# Mutating a nanobody interface against a Thioclava globin domain

The site on this globin domain-containing protein from Thioclava posed a problem of mixed chemistry. Its largely helical surface set leucine, isoleucine and tyrosine side chains among arginine, aspartate and glutamine, so a binder had to cover nonpolar surface while accommodating the charged and polar groups beside it.

Target sequence: MLDKGLTALIRDSYAKALLRRPCLLQDFYLYLLTRHPEMEPLFPRSIARQADKFAGALQLLLSYENAPEDLSRALRQLGRDHRGHGVRAEHYPAVIEALVATLAIQLGRDWTEAYETAWRRFLEFVSREMLAGASDEAA

Starting nanobody (VHH): DVQLVESGGGVVQPGGSLRLSCVASGYSFIDGYAGWYRQAPGKEREKVAHILLRKIIEYADSAKGRFTISRDESKNTVYLQMNSLRPEDTAAYYCRAFVESAQEFYWGQGTLVTVSS

Here is the predicted structure of the unmutated complex.
């Protein structure tokens, strides 16, 4: 469940990280694929294009702050789309680890426990909803 | 036209040292990832060391305490300092790096290191 306090922490930390490192999300994919090279076939396009898509998806999801049913519906469709490209349940924790690690590296001493808790809660919610969408067609 | 060029390989006695260098051609900048790999005859290629996101440095167990990876940003060069070399370090050594302008990983052609009496 997203609330305004949680999304504010996400927006604040994300804006700070991007200001310091405009290529933040490219760094995220470099971290992810270095740690999990078996995931490389899931990203056939350039890292820059994947980072742009991720940035857009993140902004869209945060825009649903006041529309929880629309957010869940959007996330479930996103989960169905990712399953169609071969994304499996074990891939979501790797994505969470990589994004949190990348933000922590970039913010350094400005990375707080509150920021980390907010990001983990948000990404775990996103992961749960996407997996629910990916499972809708199966029994 | 991006090419990674390794240098510094050669023949050395056990206990000796070598410094490998890797540079990208064509005004291409190495950023985000740089690593050294090696492949001995009849074996699979293995990671020796890497620098990830300019901060995370990791070594294979066989290299810890003897090898040092470093990067000179001003020279766009990645180094592997190899000390206390042993015959089992004999291999072709390859640079792997992410080139920012291409947004892709590249491999170098390799440089041969032979450790023998």
């Amino acid at each position: 469940m997203l609330d305004k306090g949680l999304t504010a922490l996400i927006r604040d930390s994300y804006a700070k990280a991007l200001l310091r490192r405009p290529c933040l999300l490219q760094d995220f994919y470099l971290y992810l694929l270095t740690r999990h090279p078996e995931m490389e076939p899931l990203f056939p396009r350039s890292i820059a294009r994947q980072a742009d898509k991720f940035a857009g998806a993140l902004q869209l999801l945060l825009s649903y702050e006041n529309a929880p049913e629309d957010l869940s519906r959007a996330l479930r469709q996103l989960g169905r789309d990712h399953r169609g490209h071969g994304v499996r349940a074990e891939h979501y924790p790797a994505v969470i680890e990589a994004l949190v690690a990348t933000l922590a590296i970039q913010l350094g001493r400005d990375w707080t426990e509150a920021y980390e808790t907010a990001w983990r809660r948000f990404l775990e919610f996103v992961s749960r909803e996407m997996l629910a969408g990916a499972s809708d067609e199966a029994a | 036209d991006v090419q990674l060029v390794e240098s510094g390989g050669g023949v050395v006695q056990p206990g000796g040292s070598l410094r490998l260098s890797c540079v990208a051609s064509g005004y291409s900048f190495i950023d985000g990832y740089a690593g050294w790999y090696r492949q001995a005859p009849g074996k699979e290629r293995e990671k020796v060391a890497h620098i990830l996101l300019r901060k995370i440095i990791e070594y294979a167990d066989s290299a810890k305490g003897r090898f040092t990876i470093s990067r000179d940003e001003s020279k766009n060069t990645v180094y592997l300092q190899m000390n206390s070399l042993r015959p089992e370090d004999t291999a072709a050594y390859y640079c792997r790096a992410f080139v920012e302008s291409a947004q892709e990983f590249y491999w170098g052609q390799g440089t041969l290191v032979t450790v023998s009496s």

All structures and binding changes were computed by a predictive model, with no laboratory measurement. Residues were numbered sequentially along each chain rather than by an antibody scheme.

In the starting model, binder CDR2 residues L52, L53 and I56 surrounded target Y31, and binder Y33 in CDR1 lay against target T34. From CDR3, F98 and F105 covered target L30, and Q103 hydrogen-bonded to target Q26. Salt bridges joined binder D31 to target R21 and binder E58 to target R35. Each step mutated the current lead, initially this design, and was compared with it.

## Step 1: H50Q and L52H

H50Q with L52H was predicted to diminish binding sharply. Binder L52 had rested against target Y31 and T34, whereas binder H50 only grazed T34. The variant could not be placed reliably. A polar imidazole may have suited this nonpolar contact poorly, although the effect of H50Q could not be separated.

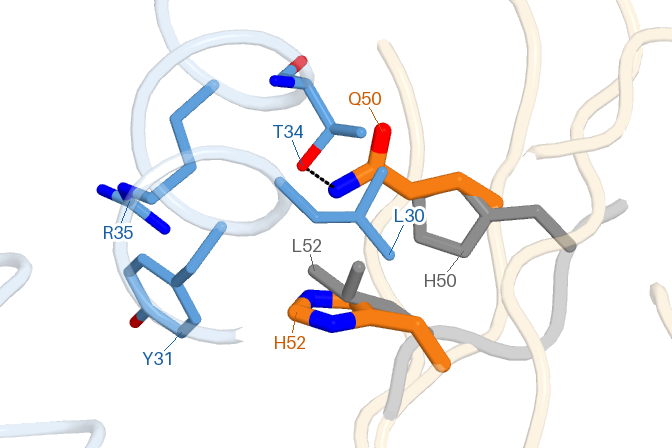
L52H and H50Q near target L30, Y31, T34 and R35, with old side chains in gray, new ones in orange and target residues in blue. Here and below, any dashes link polar atoms that lie close in one sampled model; the text counts only contacts that most of the models share.

## Step 2: D31E and F98L

Pairing D31E with F98L greatly diminished predicted binding, and no dependable pose emerged. Glutamate retained the charge that had paired with target R21 but lengthened the side chain. Leucine removed the ring that had covered target L30 and I47. Either could have spoiled the fit.

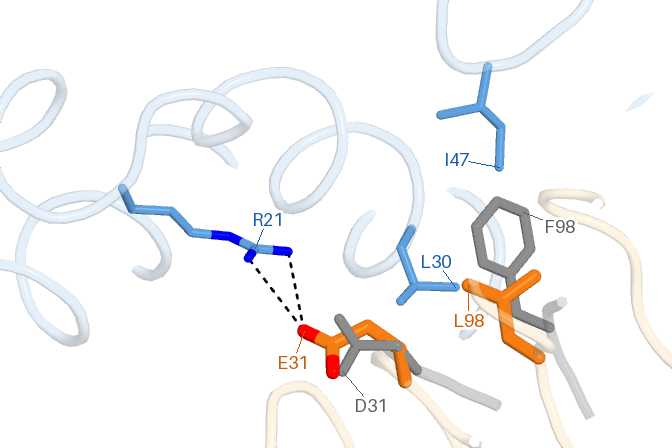
F98L and D31E with target R21, L30 and I47.

## Step 3: D31W and G32Y

With D31W and G32Y, modelled binding diminished steeply. The mutations removed the acidic partner of target R21 and put a ring where glycine had only brushed target L30. Adjacent aromatics may have crowded CDR1, but the pose was too uncertain to tell.

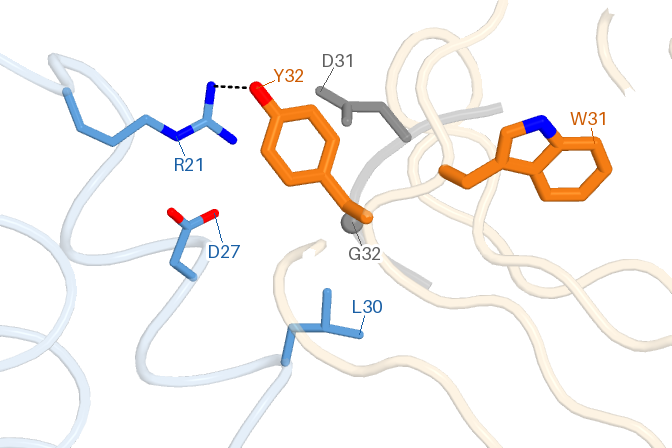
G32Y and D31W with target R21, D27 and L30.

## Step 4: G32W and I56Y

G32W and I56Y together were predicted to diminish binding severely. Binder I56 had fitted against target Y31 and I105, and no credible arrangement was found for the variant. Both mutations added bulk, suggesting that the sparse contact at binder G32 need not have meant free space.

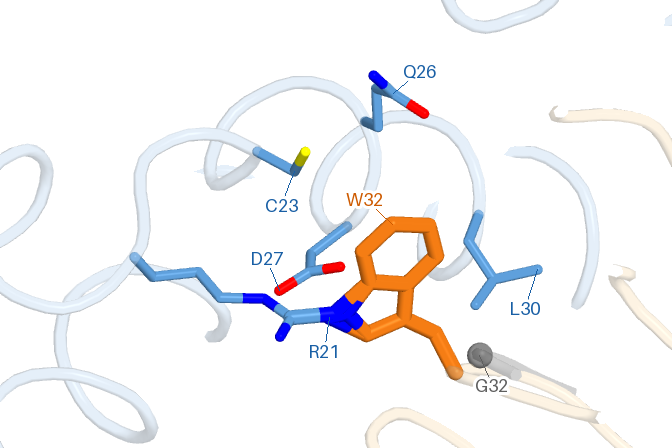
G32W with target R21, C23, Q26, D27 and L30.

## Step 5: I56A and F98V

The combination of I56A and F98V strongly diminished computed binding and left the pose unresolved. The shorter side chains probably gave up nonpolar contact, with target Y31 and I105 at binder position 56 and with target L30 and I47 at position 98.

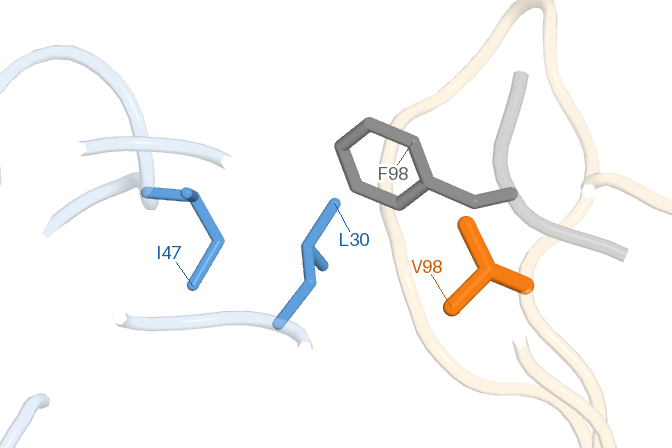
F98V with target L30 and I47.

## Step 6: D31N and F105I

D31N plus F105I was predicted to diminish binding. Neutral N31 lost the salt bridge to target R21, while I105 in the binder still met target L30. Binder L53 also left target Y31. New contacts, including a salt bridge from binder R96 to target E40, apparently did not compensate.

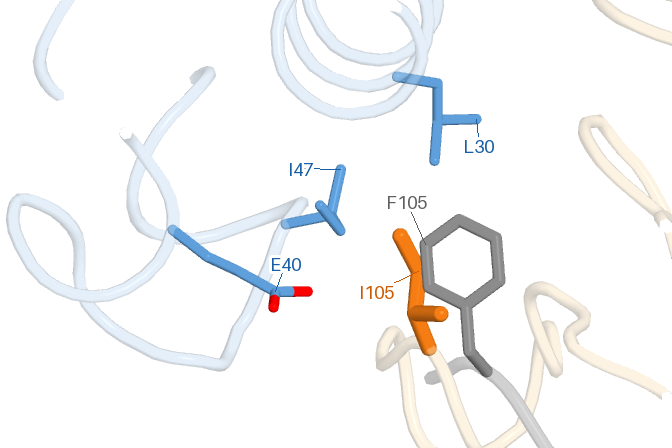
F105I with target L30, E40 and I47.

## Step 7: L52W and L53I

After L52W and L53I, predicted binding was greatly diminished. The original leucines had spanned target D27, L30, Y31 and T34, and their replacements could not be located with confidence. A large indole beside a β-branched residue may have fitted this helix poorly.

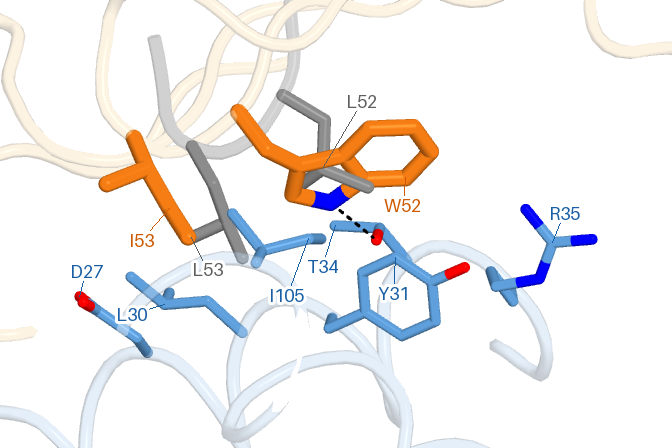
L52W and L53I with target D27, L30, Y31, T34, R35 and I105.

## Step 8: G32Y and F98Y

Introducing G32Y with F98Y diminished modelled binding sharply. Both positions had lain near target L30, and the variant had no reliable pose. Every aromatic substitution at binder G32 had now accompanied a large predicted loss, though always alongside another mutation.

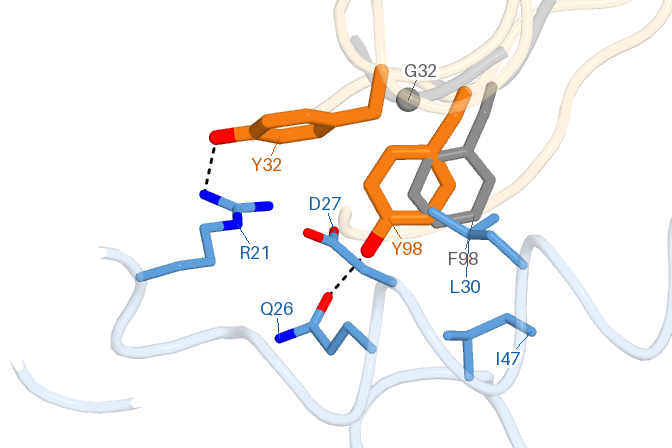
F98Y and G32Y with target R21, Q26, D27, L30 and I47.

## Step 9: D31S and Y33F

D31S with Y33F was predicted to boost binding. Binder F33 kept the contact with target T34 without a hydroxyl. Binder S31 only skimmed target R21, which instead formed a salt bridge with binder E100 in CDR3. This exchange of partners may have made the aspartate dispensable. Both mutations were carried into the new current lead.

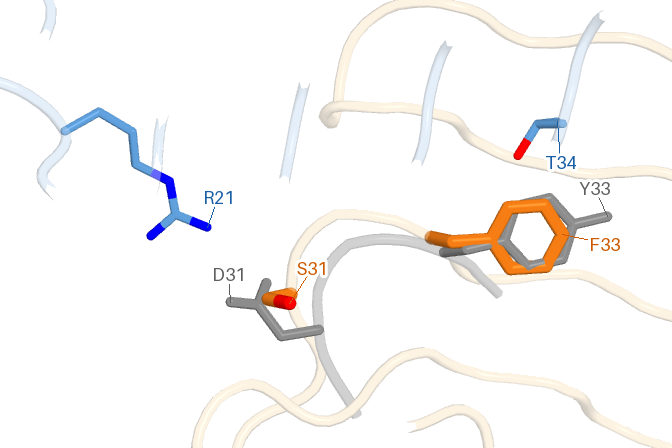
Y33F and D31S with target R21 and T34.

## Step 10: F98Y and Q103E

Adding F98Y and Q103E boosted predicted binding further, and both joined the current lead. Binder Y98 stayed against target L30 and I47 and gained a hydrogen bond to target Q26. Binder E103 lay against target A48, as Q103 had in the preceding lead. Elsewhere, binder S31 hydrogen-bonded to target R21, and binder E100 reached target C23.

Tyrosine plausibly helped by adding a polar contact while preserving the ring, although its effect was not isolated. Its acceptance here pointed to G32Y as the likelier liability in step 8.

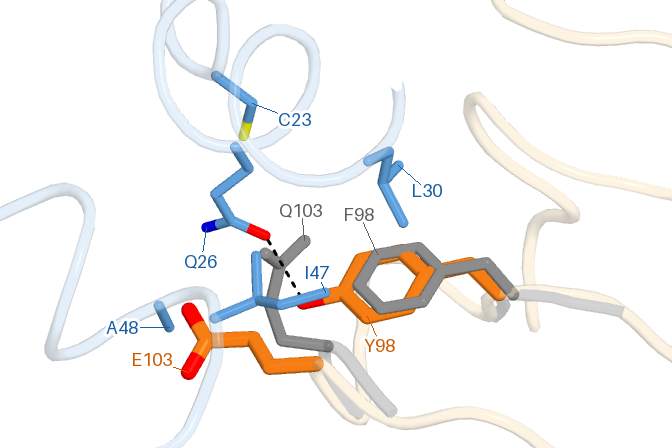
F98Y and Q103E with target C23, Q26, L30, I47 and A48.

## Step 11: S31T and L53Y

S31T and L53Y diminished computed binding relative to the current lead. Binder T31 lost the hydrogen bond to target R21. Binder Y53 retained leucine's contacts with target D27, Y31 and I105 but not T102. The pose shifted, perhaps to accommodate the ring, and binder L52 came away from target L30.

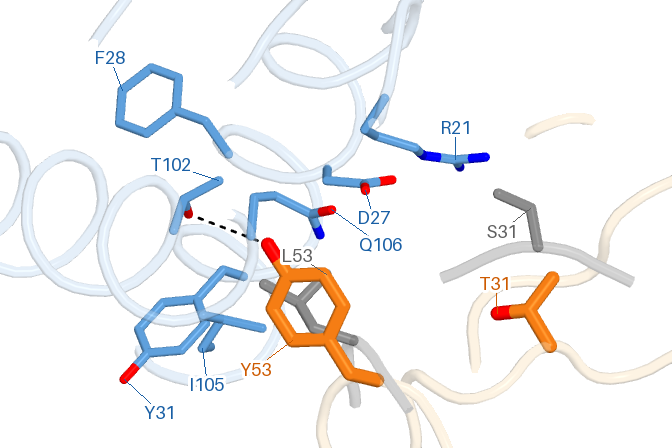
L53Y and S31T with target R21, D27, Y31, T102 and I105.

## Step 12: S31A and L53E

S31A combined with L53E was predicted to diminish binding severely. Alanine lacked the hydroxyl to engage target R21. Binder E53 gave up leucine's packing and brought a negative charge near target D27, a likely source of repulsion. The nanobody moved, and its Y98 lost the hydrogen bond to target Q26.

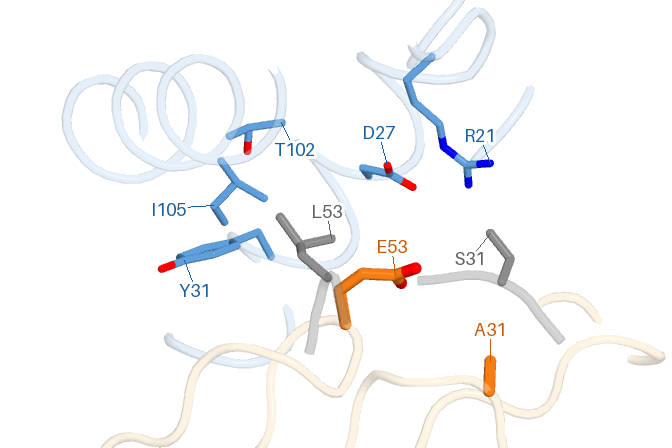
L53E and S31A with target R21, D27, Y31, T102 and I105.

## Step 13: L52T and Y98W

With L52T and Y98W, predicted binding diminished greatly, and no trustworthy pose remained. Threonine probably could not match leucine's coverage of target L30, Y31 and T34. Tryptophan was bulkier than tyrosine and may not have reproduced its hydrogen bond to target Q26.

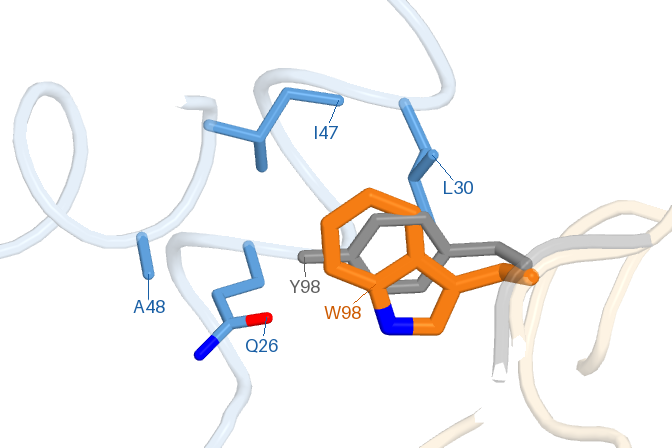
Y98W with target Q26, L30, I47 and A48, the variant overlaid on the earlier design's pose.

## Step 14: F33A and L53P

The F33A and L53P pair diminished modelled binding. Binder A33 made only glancing contact with target L30 and T34. In an altered pose, binder P53 met target D27, L30 and Y31 and made a backbone hydrogen bond with Y31, but no longer reached T102 or I105. Binder S31, L52 and I56 lost contacts with target R21, L30 and Y31, respectively, which may have outweighed the gains.

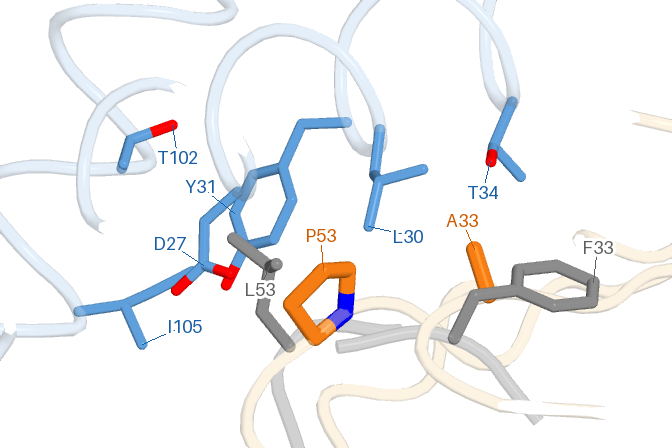
L53P and F33A with target D27, L30, Y31, T34, T102 and I105.

## Step 15: G32R and E58Q

G32R with E58Q was predicted to diminish binding sharply. Binder R32 formed a salt bridge with target D27 but approached the positive charge of target R21. Binder Q58 exchanged the salt bridge to target R35 for hydrogen bonds to target Y31 and R35. The nanobody shifted and lost contacts made by its S31, L52 and L53, so the new polar interactions seemed to come at the expense of the existing fit.

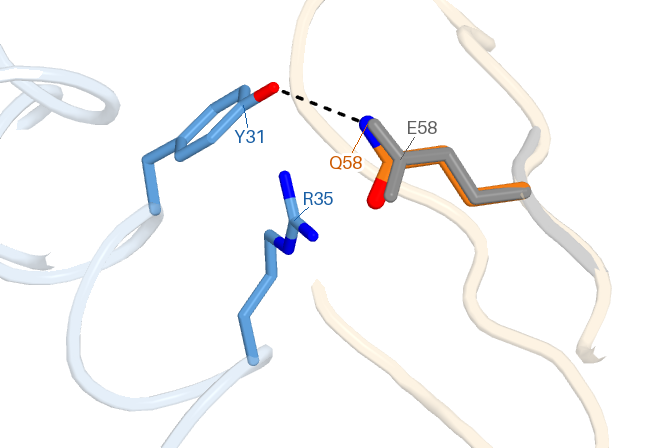
E58Q with target Y31 and R35, the old binder overlaid on the new pose.

## The final design

The best design was the lead from step 10, carrying D31S, Y33F, F98Y and Q103E. Together these mutations were predicted to boost binding greatly over the start, with moderate confidence in the modelled interface.

Final sequence: DVQLVESGGGVVQPGGSLRLSCVASGYSFISGFAGWYRQAPGKEREKVAHILLRKIIEYADSAKGRFTISRDESKNTVYLQMNSLRPEDTAAYYCRAYVESAEEFYWGQGTLVTVSS

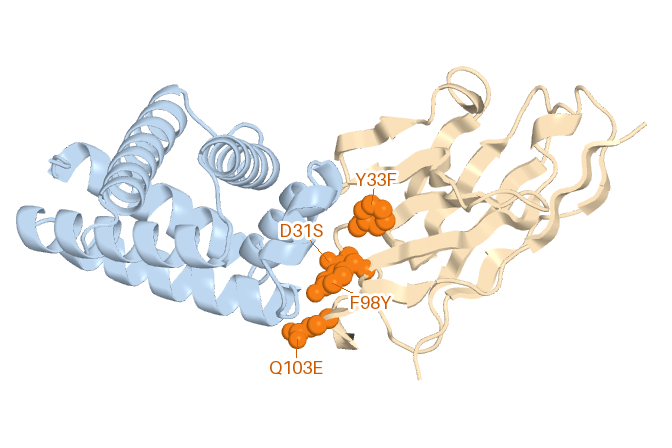
The whole final complex, with the target in pale blue, the binder in pale orange and side chains that differ from the start as orange spheres.

## What the target wants from a binder

The predictions favored a nonpolar center with polar partners around it, though paired mutations left each position's preference an inference. Medium-sized aliphatic side chains at binder positions 52, 53 and 56 covered target Y31 and its surroundings. Aromatic rings at binder positions 33, 98 and 105 covered target T34, L30 and I47, with tyrosine at 98 also reaching target Q26. At the edges, the favored design paired binder S31 and E100 with target R21, and binder E58 with target R35.

The predictions disfavored variants with a bulky residue in place of binder G32, an aliphatic residue or tryptophan at binder position 98, or an acid at binder position 53 beside target D27. They also argued against changing the size, shape or polarity of binder L52, L53 and I56.